# Holding a Surface of Small Side Chains: A Nanobody Against DNA-Deoxyinosine Glycosylase

## The site and its chemical problem

The target is DNA-deoxyinosine glycosylase from *Bifidobacterium*, an enzyme that removes the deaminated base hypoxanthine from DNA. The binder is a nanobody of 123 residues. Structures and outcomes alike are computed, not measured: every effect on binding comes from a structure prediction model's scoring of the interface.

Target sequence: MDSHVEHHVKHVEHGFGPVWDGTSRVLVMGSMPSPKSREESFYYMHPRNRFWPVMEAVFADPADPTDIAGDTPQSRRGFALRHHVALWDVIASCDIMGASDASIRNAVPNDPTPILAAAPIARIVTTGAKAAQLYRRLIAPALAANGIDVPMTPLPSTSPANASMSLDRLIAVYREAFIPYLP

Starting nanobody sequence: QVQLQESGGGLVQPGGSLRLSCAASGDTSSIFSVGWYRQAPGHQRELVAVKNSRGYTYYTESVKGRFTISRDNARKMVYLQMNSLKPEDTAVYYCNAPSGPGLSASAPPYIYWGQGTQVTVSS

Modelled complex:
Amino acid sequence: MDSHVEHHVKHVEHGFGPVWDGTSRVLVMGSMPSPKSREESFYYMHPRNRFWPVMEAVFADPADPTDIAGDTPQSRRGFALRHHVALWDVIASCDIMGASDASIRNAVPNDPTPILAAAPIARIVTTGAKAAQLYRRLIAPALAANGIDVPMTPLPSTSPANASMSLDRLIAVYREAFIPYLP
Amino acid sequence: QVQLQESGGGLVQPGGSLRLSCAASGDTSSIFSVGWYRQAPGHQRELVAVKNSRGYTYYTESVKGRFTISRDNARKMVYLQMNSLKPEDTAVYYCNAPSGPGLSASAPPYIYWGQGTQVTVSS
């Protein structure tokens, strides 16, 4: 029976690195990139994910119509770095059945310590309840053991599966969390 | 403005030692961290060691136990003591100093880089 279960379980790797530089002030962590994001090797690439529309609404300079995230990895990387937002996920690799975050097993976490040591990150935010749960279990204890006290704020998922959260409501919640990092 | 100048690179045999220095000049009051990155031909620049204003020190796994970062705040110097050098440590080493959160939200942060110093480990 163990072999039958293992035939339905896939091992997945994050497959790409974080977006950050020494000017980053906030670190955004999801749980694991969606299949589309892994295919594109970049963050929140599913066409219906609201992350980039939310981040544009929160961060873009309304006086500069060219300050947009766009729809390519290159333009989204530039938008994040320009606004001092670092991007990663909690999980480096795991086993998963289907596309369900609930089936995640054998998770190996990423280590944000290099980023937290090198950049002036004042806050970590998690995107979605699973990311917050995994962060508290896999990341937070190791940071505390190293004397790193950067606080984490859980944020709602921007996935289209989170149907109870309208785009306007997501923008309001994300804006409130990011107020200290806006001009 | 901050200026960073690296020194102490050179040619060394495997198992040897070098001490890199990074001299900072200008107004360093807003610097959050000081660190060393390296870049080998055909590779991306990678973080080697960093020491931040909160007292935390990080080393990449391949150099733990062999490299030690230290600083002399009075002289505005940062050092990287590199012991037990291996051929894979061959790279240009860069000093780096990003500004910290003491700046207002309306002022853009800066990343200061040195010009680099070559370290070559070969027999």

Residues are numbered sequentially along each chain, not by an antibody scheme.

The target's site joins the end of a helix (T113 to A118) to the loop that follows it (A119 to A122), with a second loop, W20 to R25, alongside. Much of this surface is alanine, proline and glycine. Such residues offer little to grip, so a binder must rely on close packing and on hydrogen bonds to the exposed backbone.

In the starting design, F32 and S33 of CDR1 meet target residues A118 to P120, with S33 hydrogen-bonding to the backbone of A118. V50, N52, Y56 and Y58 of CDR2 lie along the helix, joined by the framework residue L47. P98, P109 and I111 of CDR3 reach the loop around G22 and T23. Each design below changes one or two residues of the current lead, which at first is this starting nanobody.

## The CDR3 tip and the CDR1 aromatic

The first substitution is G100I, in CDR3. For the binder carrying G100I, the association with the target is predicted to be favored over the starting design. G100 has no steady contact with the target, whereas I100 packs on the target's T23 and P120, and the binder's R54 also comes to rest on P120. The likely reason is that a nonpolar side chain now covers a surface that glycine left bare. G100I becomes the current lead.

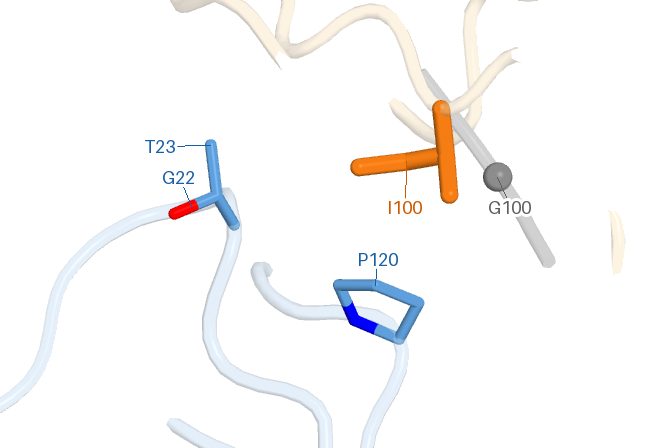
Close-up of G100I with target residues G22, T23 and P120; the old side chain is gray, the new one orange and the target's residues blue. Each close-up shows one of several predicted models, with close polar atoms joined by dashes; only those that persist from model to model count as bonds in the text.

The next design carries F32L, in CDR1. The predicted outcome of F32L is a large destabilization of the complex with the target. In the current lead, F32 packs on A118, A119 and P120 of the target. With L32 the model settles on no reliable arrangement of the two proteins, so there are no new contacts to read. Leucine is nonpolar too, but it is smaller and lacks the flat aromatic ring, which may be what this patch needs. The lead keeps F32.

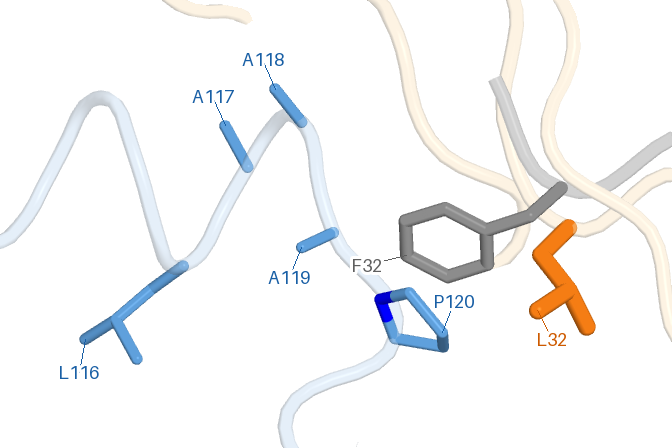
Close-up of F32L with target residues L116, A117, A118, A119 and P120.

I100L returns to the CDR3 tip. When I100L is put into the binder, predicted affinity for the target falls. L100 still packs on the target's P120 but exchanges T23 for R25. Elsewhere, the binder's Y56 gains packing on T113, while R54 loses its place on P120. Isoleucine and leucine match in size and polarity, so the difference probably lies in the shape of the side chain. I100 stays.

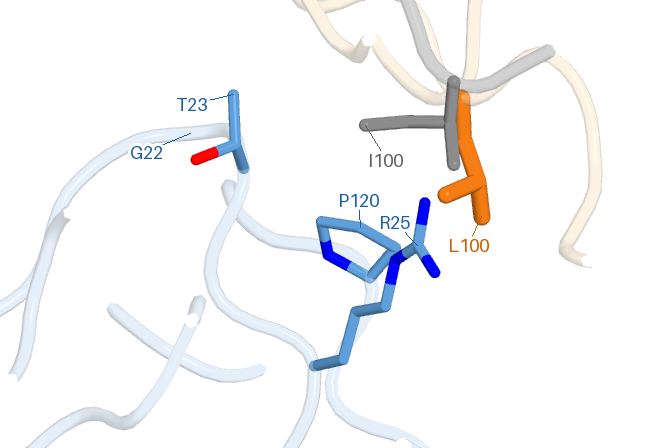
Close-up of I100L with target residues G22, T23, R25 and P120.

## CDR2 along the helix

Y56L changes a CDR2 residue that faces the helix and the loop at I148. The Y56L variant shows better predicted binding. Y56 packs on the target's I148 and hydrogen-bonds to the backbone of D149. L56 gives up that hydrogen bond and packs on both A117 and I148, while the binder's N52 gains a hydrogen bond to the backbone of L116. A plausible reading is that a compact aliphatic side chain suits these nonpolar neighbors better than a larger, partly polar one. Y56L is carried forward, so the current lead now holds I100 and L56.

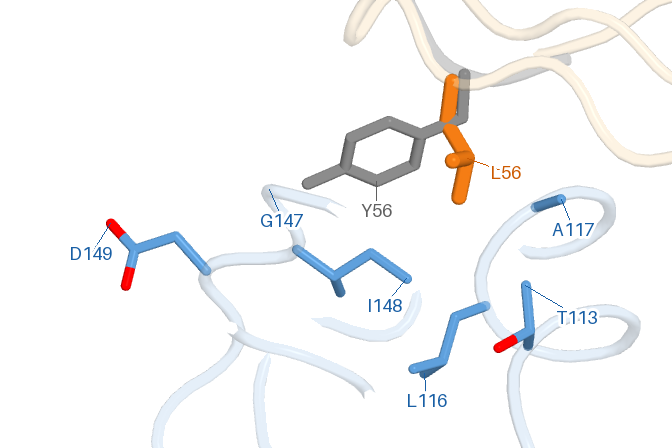
Close-up of Y56L with target residues T113, L116, A117, G147, I148 and D149.

## The outer stretch of CDR3

S106T adds one methyl group in CDR3. The S106T variant probably binds the target worse, according to the prediction. Neither S106 nor T106 makes a steady contact with the target, and no other contact changes, so the contacts do not explain the result. The lead keeps S106.

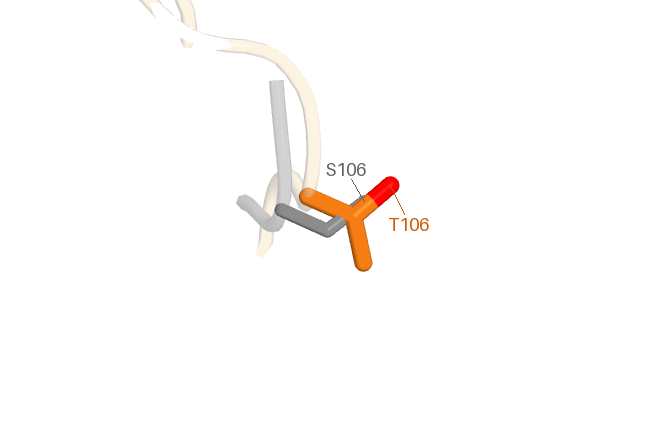
Close-up of S106T, where no target residue is close enough to be drawn.

The following design pairs A105P with S106T. Applied to the current lead, A105P and S106T together are predicted to disfavor binding strongly. There are gains: the backbone of P105 hydrogen-bonds to the target's R25, and T106 lightly touches R25, P180 and L182. Against them, N52 loses its hydrogen bond to the backbone of L116 and its packing on A117, and R54 leaves P120. The new contacts apparently do not repay the CDR2 losses. S106T alone is also disfavored, though less severely, and A105P has not been seen alone, so the blame cannot be divided. The lead is unchanged.

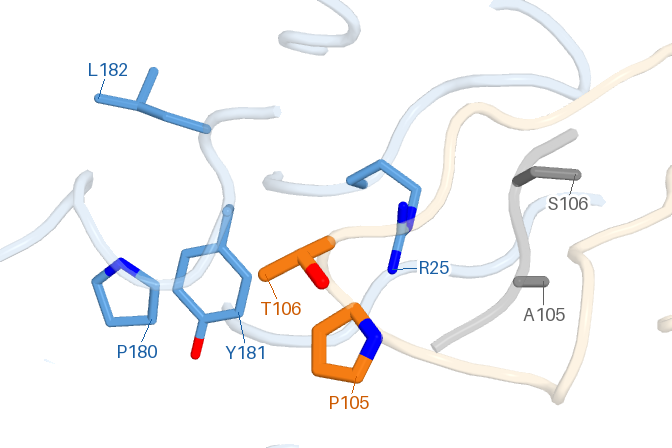
Close-up of S106T and A105P with target residues R25, P180, Y181 and L182, the old binder laid onto the new pose.

A105P appears again, now with P98V. For the binder carrying P98V and A105P, the association with the target is predicted to be on par with the current lead. V98 packs on the target's G22 just as P98 does, and P105 makes no steady contact. Around them, I100 shifts from T23 to R25, P101 takes up T23, and P109 lets T23 go. R54 leaves P120 and sits near R25, an unfavorable pairing of like charges. Gains and losses seem roughly to cancel. With no improvement, the lead stands.

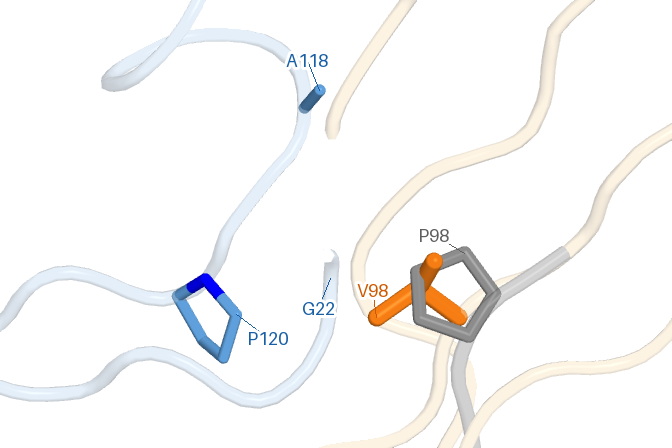
Close-up of P98V with target residues G22, A118 and P120.

I111Q puts a polar side chain near the end of CDR3. The predicted outcome of I111Q is a complex with the target about as stable as before. I111 packs on the target's D21, G22 and T23; Q111 keeps only T23. I100 again moves from T23 to R25, and P101 gains both of those residues, while N52 loses the backbone of L116 and R54 loses P120. Evidently this position does not demand a nonpolar side chain. The lead retains I111.

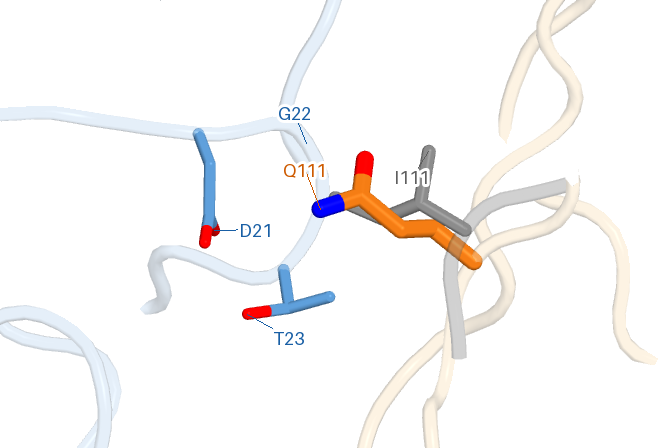
Close-up of I111Q with target residues D21, G22 and T23.

## CDR2 and CDR1 at the alanine-rich edge

N52G removes a whole side chain from the middle of CDR2. When N52G is put into the binder, predicted affinity for the target falls sharply. N52 hydrogen-bonds to the backbone of L116 and A117 and packs on A117. G52 retains only a faint contact with A117, and the binder's Y58 loses its packing on T113. Glycine has no side chain with which to make those hydrogen bonds, which probably accounts for much of the loss. N52 remains.

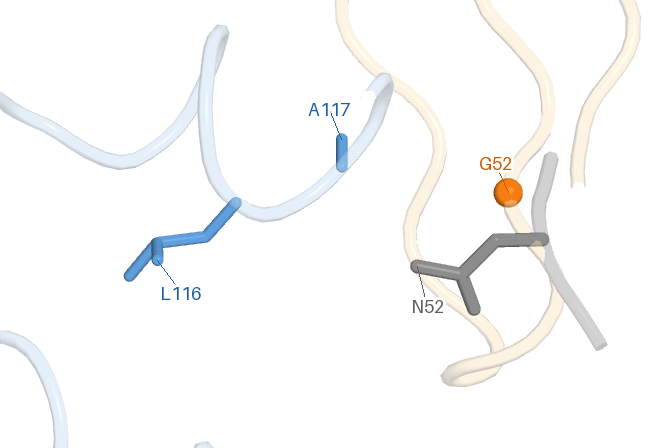
Close-up of N52G with target residues L116 and A117.

F32E places a negative charge in CDR1. The F32E variant shows much poorer predicted binding. F32's packing on A118, A119 and P120 vanishes, and E32 makes no steady contact in its place. N52 also loses the backbone of L116 and its packing on A117, and R54 loses P120. A charged side chain likely gains little from a nonpolar patch. The lead still carries F32.

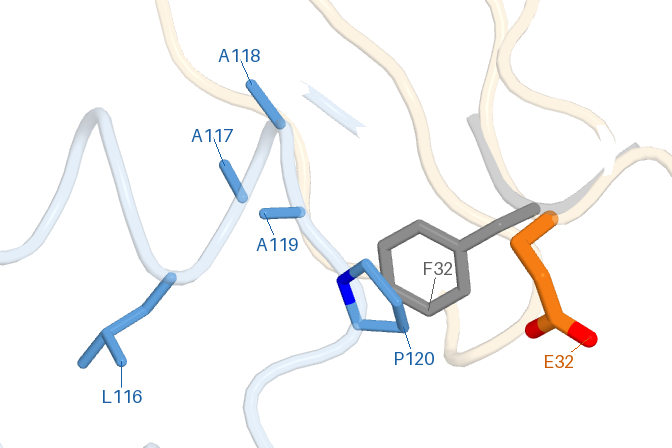
Close-up of F32E with target residues L116, A117, A118, A119 and P120.

The next design combines S33L in CDR1 with I100V in CDR3. The S33L and I100V variant probably binds the target much worse, by prediction. In the lead, S33 hydrogen-bonds to the backbone of A118 and packs on it, while I100 packs on T23 and P120. The changed design yields no dependable pose, so neither new side chain can be placed. Leucine cannot make S33's hydrogen bond, which may contribute, but the pair does not show which substitution matters more. Neither is kept.

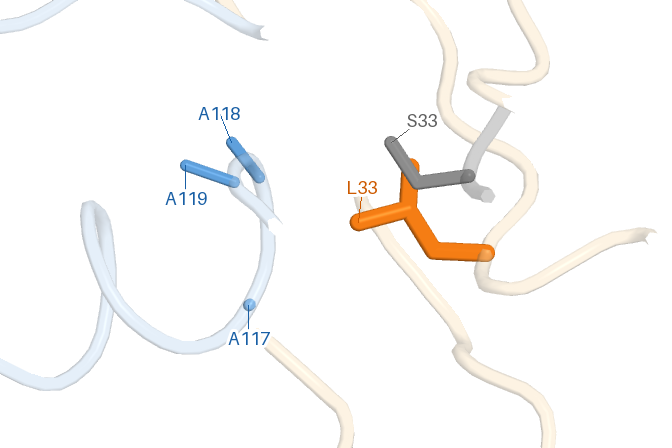
Close-up of S33L with target residues A117, A118 and A119.

F32M offers a long, flexible, nonpolar side chain at the CDR1 position. Applied to the current lead, F32M is predicted to disfavor binding strongly. M32 finds no steady contact with the target, and the same contacts of N52 and R54 disappear as with F32E. Since methionine is nonpolar, greasiness alone does not seem to be enough here; the aromatic ring is the likelier requirement. F32 stays.

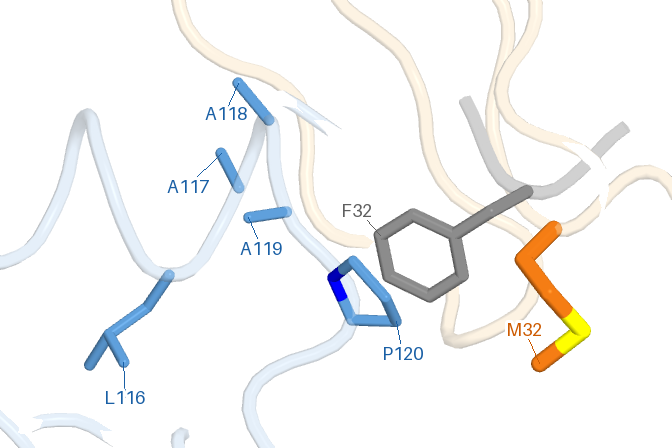
Close-up of F32M with target residues L116, A117, A118, A119 and P120.

## The two ends of CDR3

P98R brings a long, positively charged side chain to the start of CDR3. For the binder carrying P98R, the association with the target is predicted to be strongly disfavored relative to the current lead. P98 packs on the target's G22, but with R98 no trustworthy pose emerges. Size and charge may both be out of place at this small contact. P98 is retained.

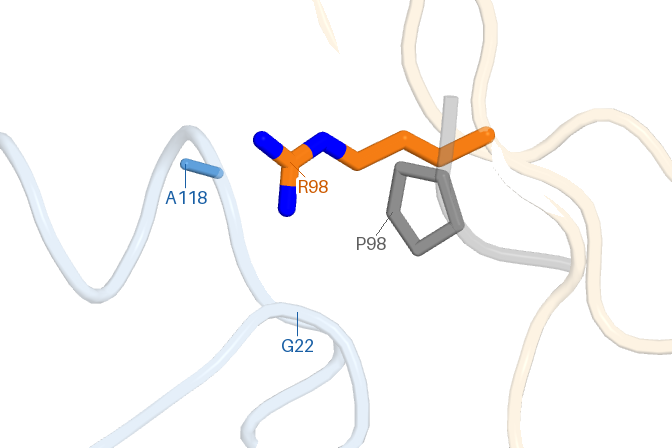
Close-up of P98R with target residues G22 and A118.

I111L exchanges one nonpolar side chain for another of equal size. The predicted outcome of I111L is a less stable complex with the target. L111 keeps the packing on D21, G22 and T23, and P101 gains R25. N52 loses the backbone of L116, R54 loses P120 and I100 loses T23, but I111Q shows those same losses without a penalty, so the contacts do not settle the matter. The lead does not change.

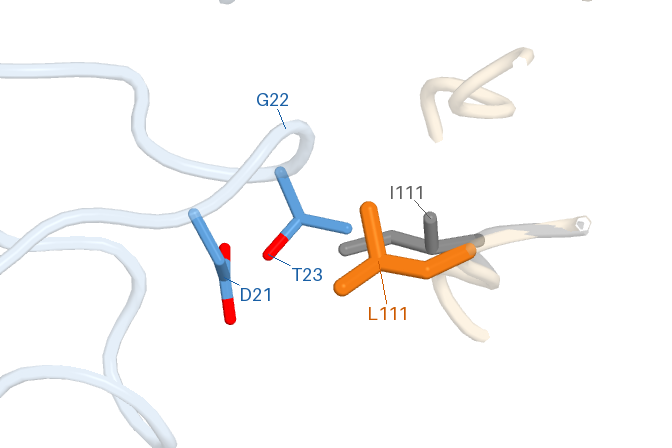
Close-up of I111L with target residues D21, G22 and T23.

I111M tries a more flexible side chain at the same place. When I111M is put into the binder, predicted affinity for the target falls. M111 also keeps D21, G22 and T23, with the same three losses elsewhere and no contact gained. Again the contacts give no clear reason, although holding on to the local packing is plainly not sufficient. I111 is kept.

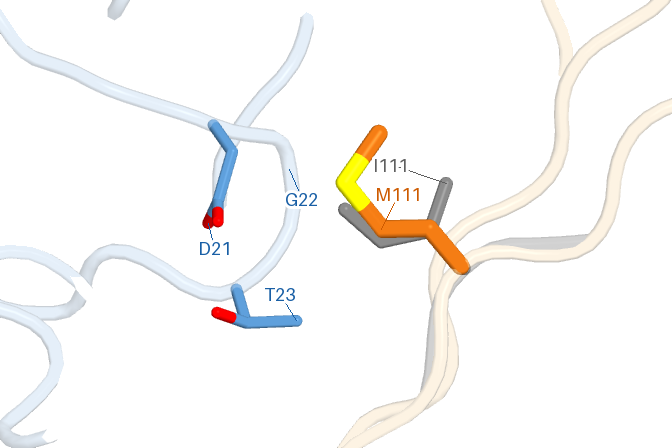
Close-up of I111M with target residues D21, G22 and T23.

P98V and I111Q now come together. The P98V and I111Q variant shows better predicted binding. V98 packs on P120 as well as G22, and Q111 hydrogen-bonds to the backbone of G22 while packing on it. Other gains are L56 on T113, P108 on H84, and a hydrogen bond from the backbone of A105 to R25. F32 loses A118, R54 loses P120 and I100 loses T23. The new bond from Q111 probably helps, since glutamine can reach the backbone in a way isoleucine cannot. I111Q alone is neutral and P98V alone is untested, so the credit belongs to the pair. Both are carried forward.

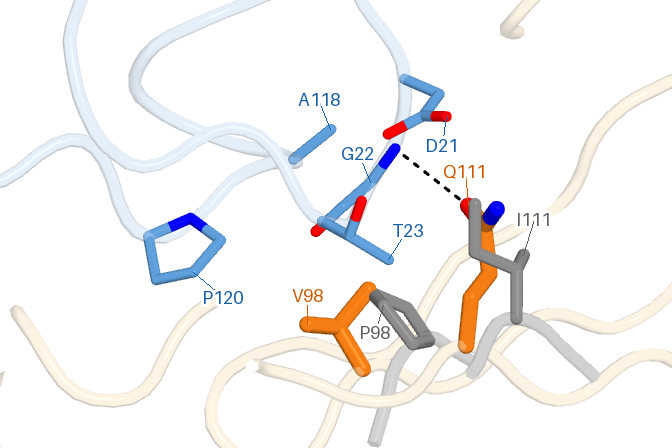
Close-up of I111Q and P98V with target residues D21, G22, T23, A118 and P120.

## N52 and the helix backbone

N52W sets a large aromatic side chain in the middle of CDR2. The N52W variant probably binds the target much worse, by prediction. N52 hydrogen-bonds to the backbone of L116 and A117 and packs on A117; with W52 the model finds no convincing pose. Tryptophan is probably too bulky for a place where the compact, polar asparagine fits. The lead keeps N52.

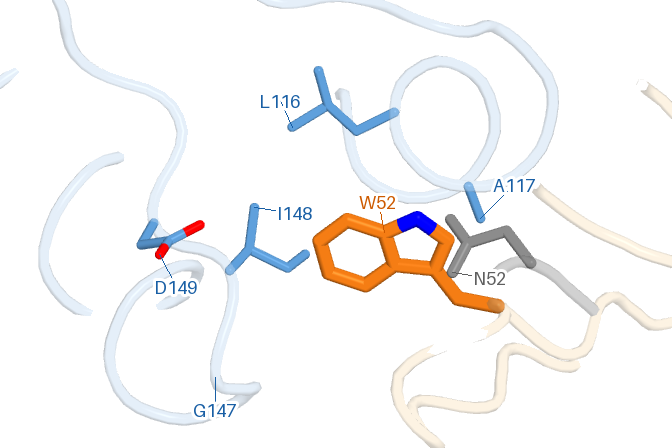
Close-up of N52W with target residues L116, A117, G147, I148 and D149.

## The final design

The best design overall carries G100I, Y56L, P98V and I111Q. It is predicted to bind far better than the starting nanobody, and its modelled interface is confident.

Final nanobody sequence: QVQLQESGGGLVQPGGSLRLSCAASGDTSSIFSVGWYRQAPGHQRELVAVKNSRGLTYYTESVKGRFTISRDNARKMVYLQMNSLKPEDTAVYYCNAVSIPGLSASAPPYQYWGQGTQVTVSS

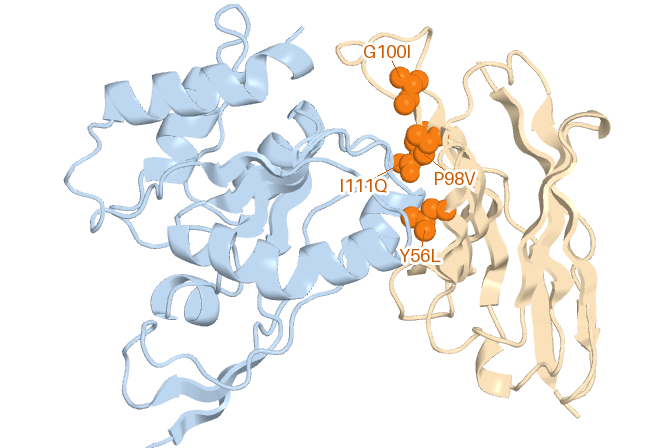
The whole final complex, with the target pale blue, the binder pale orange and the side chains that differ from the start shown as orange spheres.

## What this target wants from a binder

The predictions favor an aromatic side chain at binder position 32, against the target's A119 and P120: leucine, methionine and glutamate all fare far worse than phenylalanine. They also favor a compact polar side chain at position 52, where asparagine bonds to the backbone of L116 and A117. Glycine offers too little there and tryptophan probably too much. S33, bonded to the backbone of A118, looks worth keeping, though its only replacement came with a second change.

Position 56 prefers leucine to tyrosine beside A117 and I148. Position 100 rewards isoleucine over both glycine and leucine, while valine remains unresolved. At position 111, glutamine is neutral alone and part of a gain alongside V98; leucine and methionine are disfavored. Position 98 accepts valine in company, but not arginine.

What to avoid is charge or excess bulk where the binder meets small nonpolar residues, and the loss of side chains that bond to the target's backbone. Position 106 is a caution of another kind: even a substitution that touches nothing can carry a predicted cost.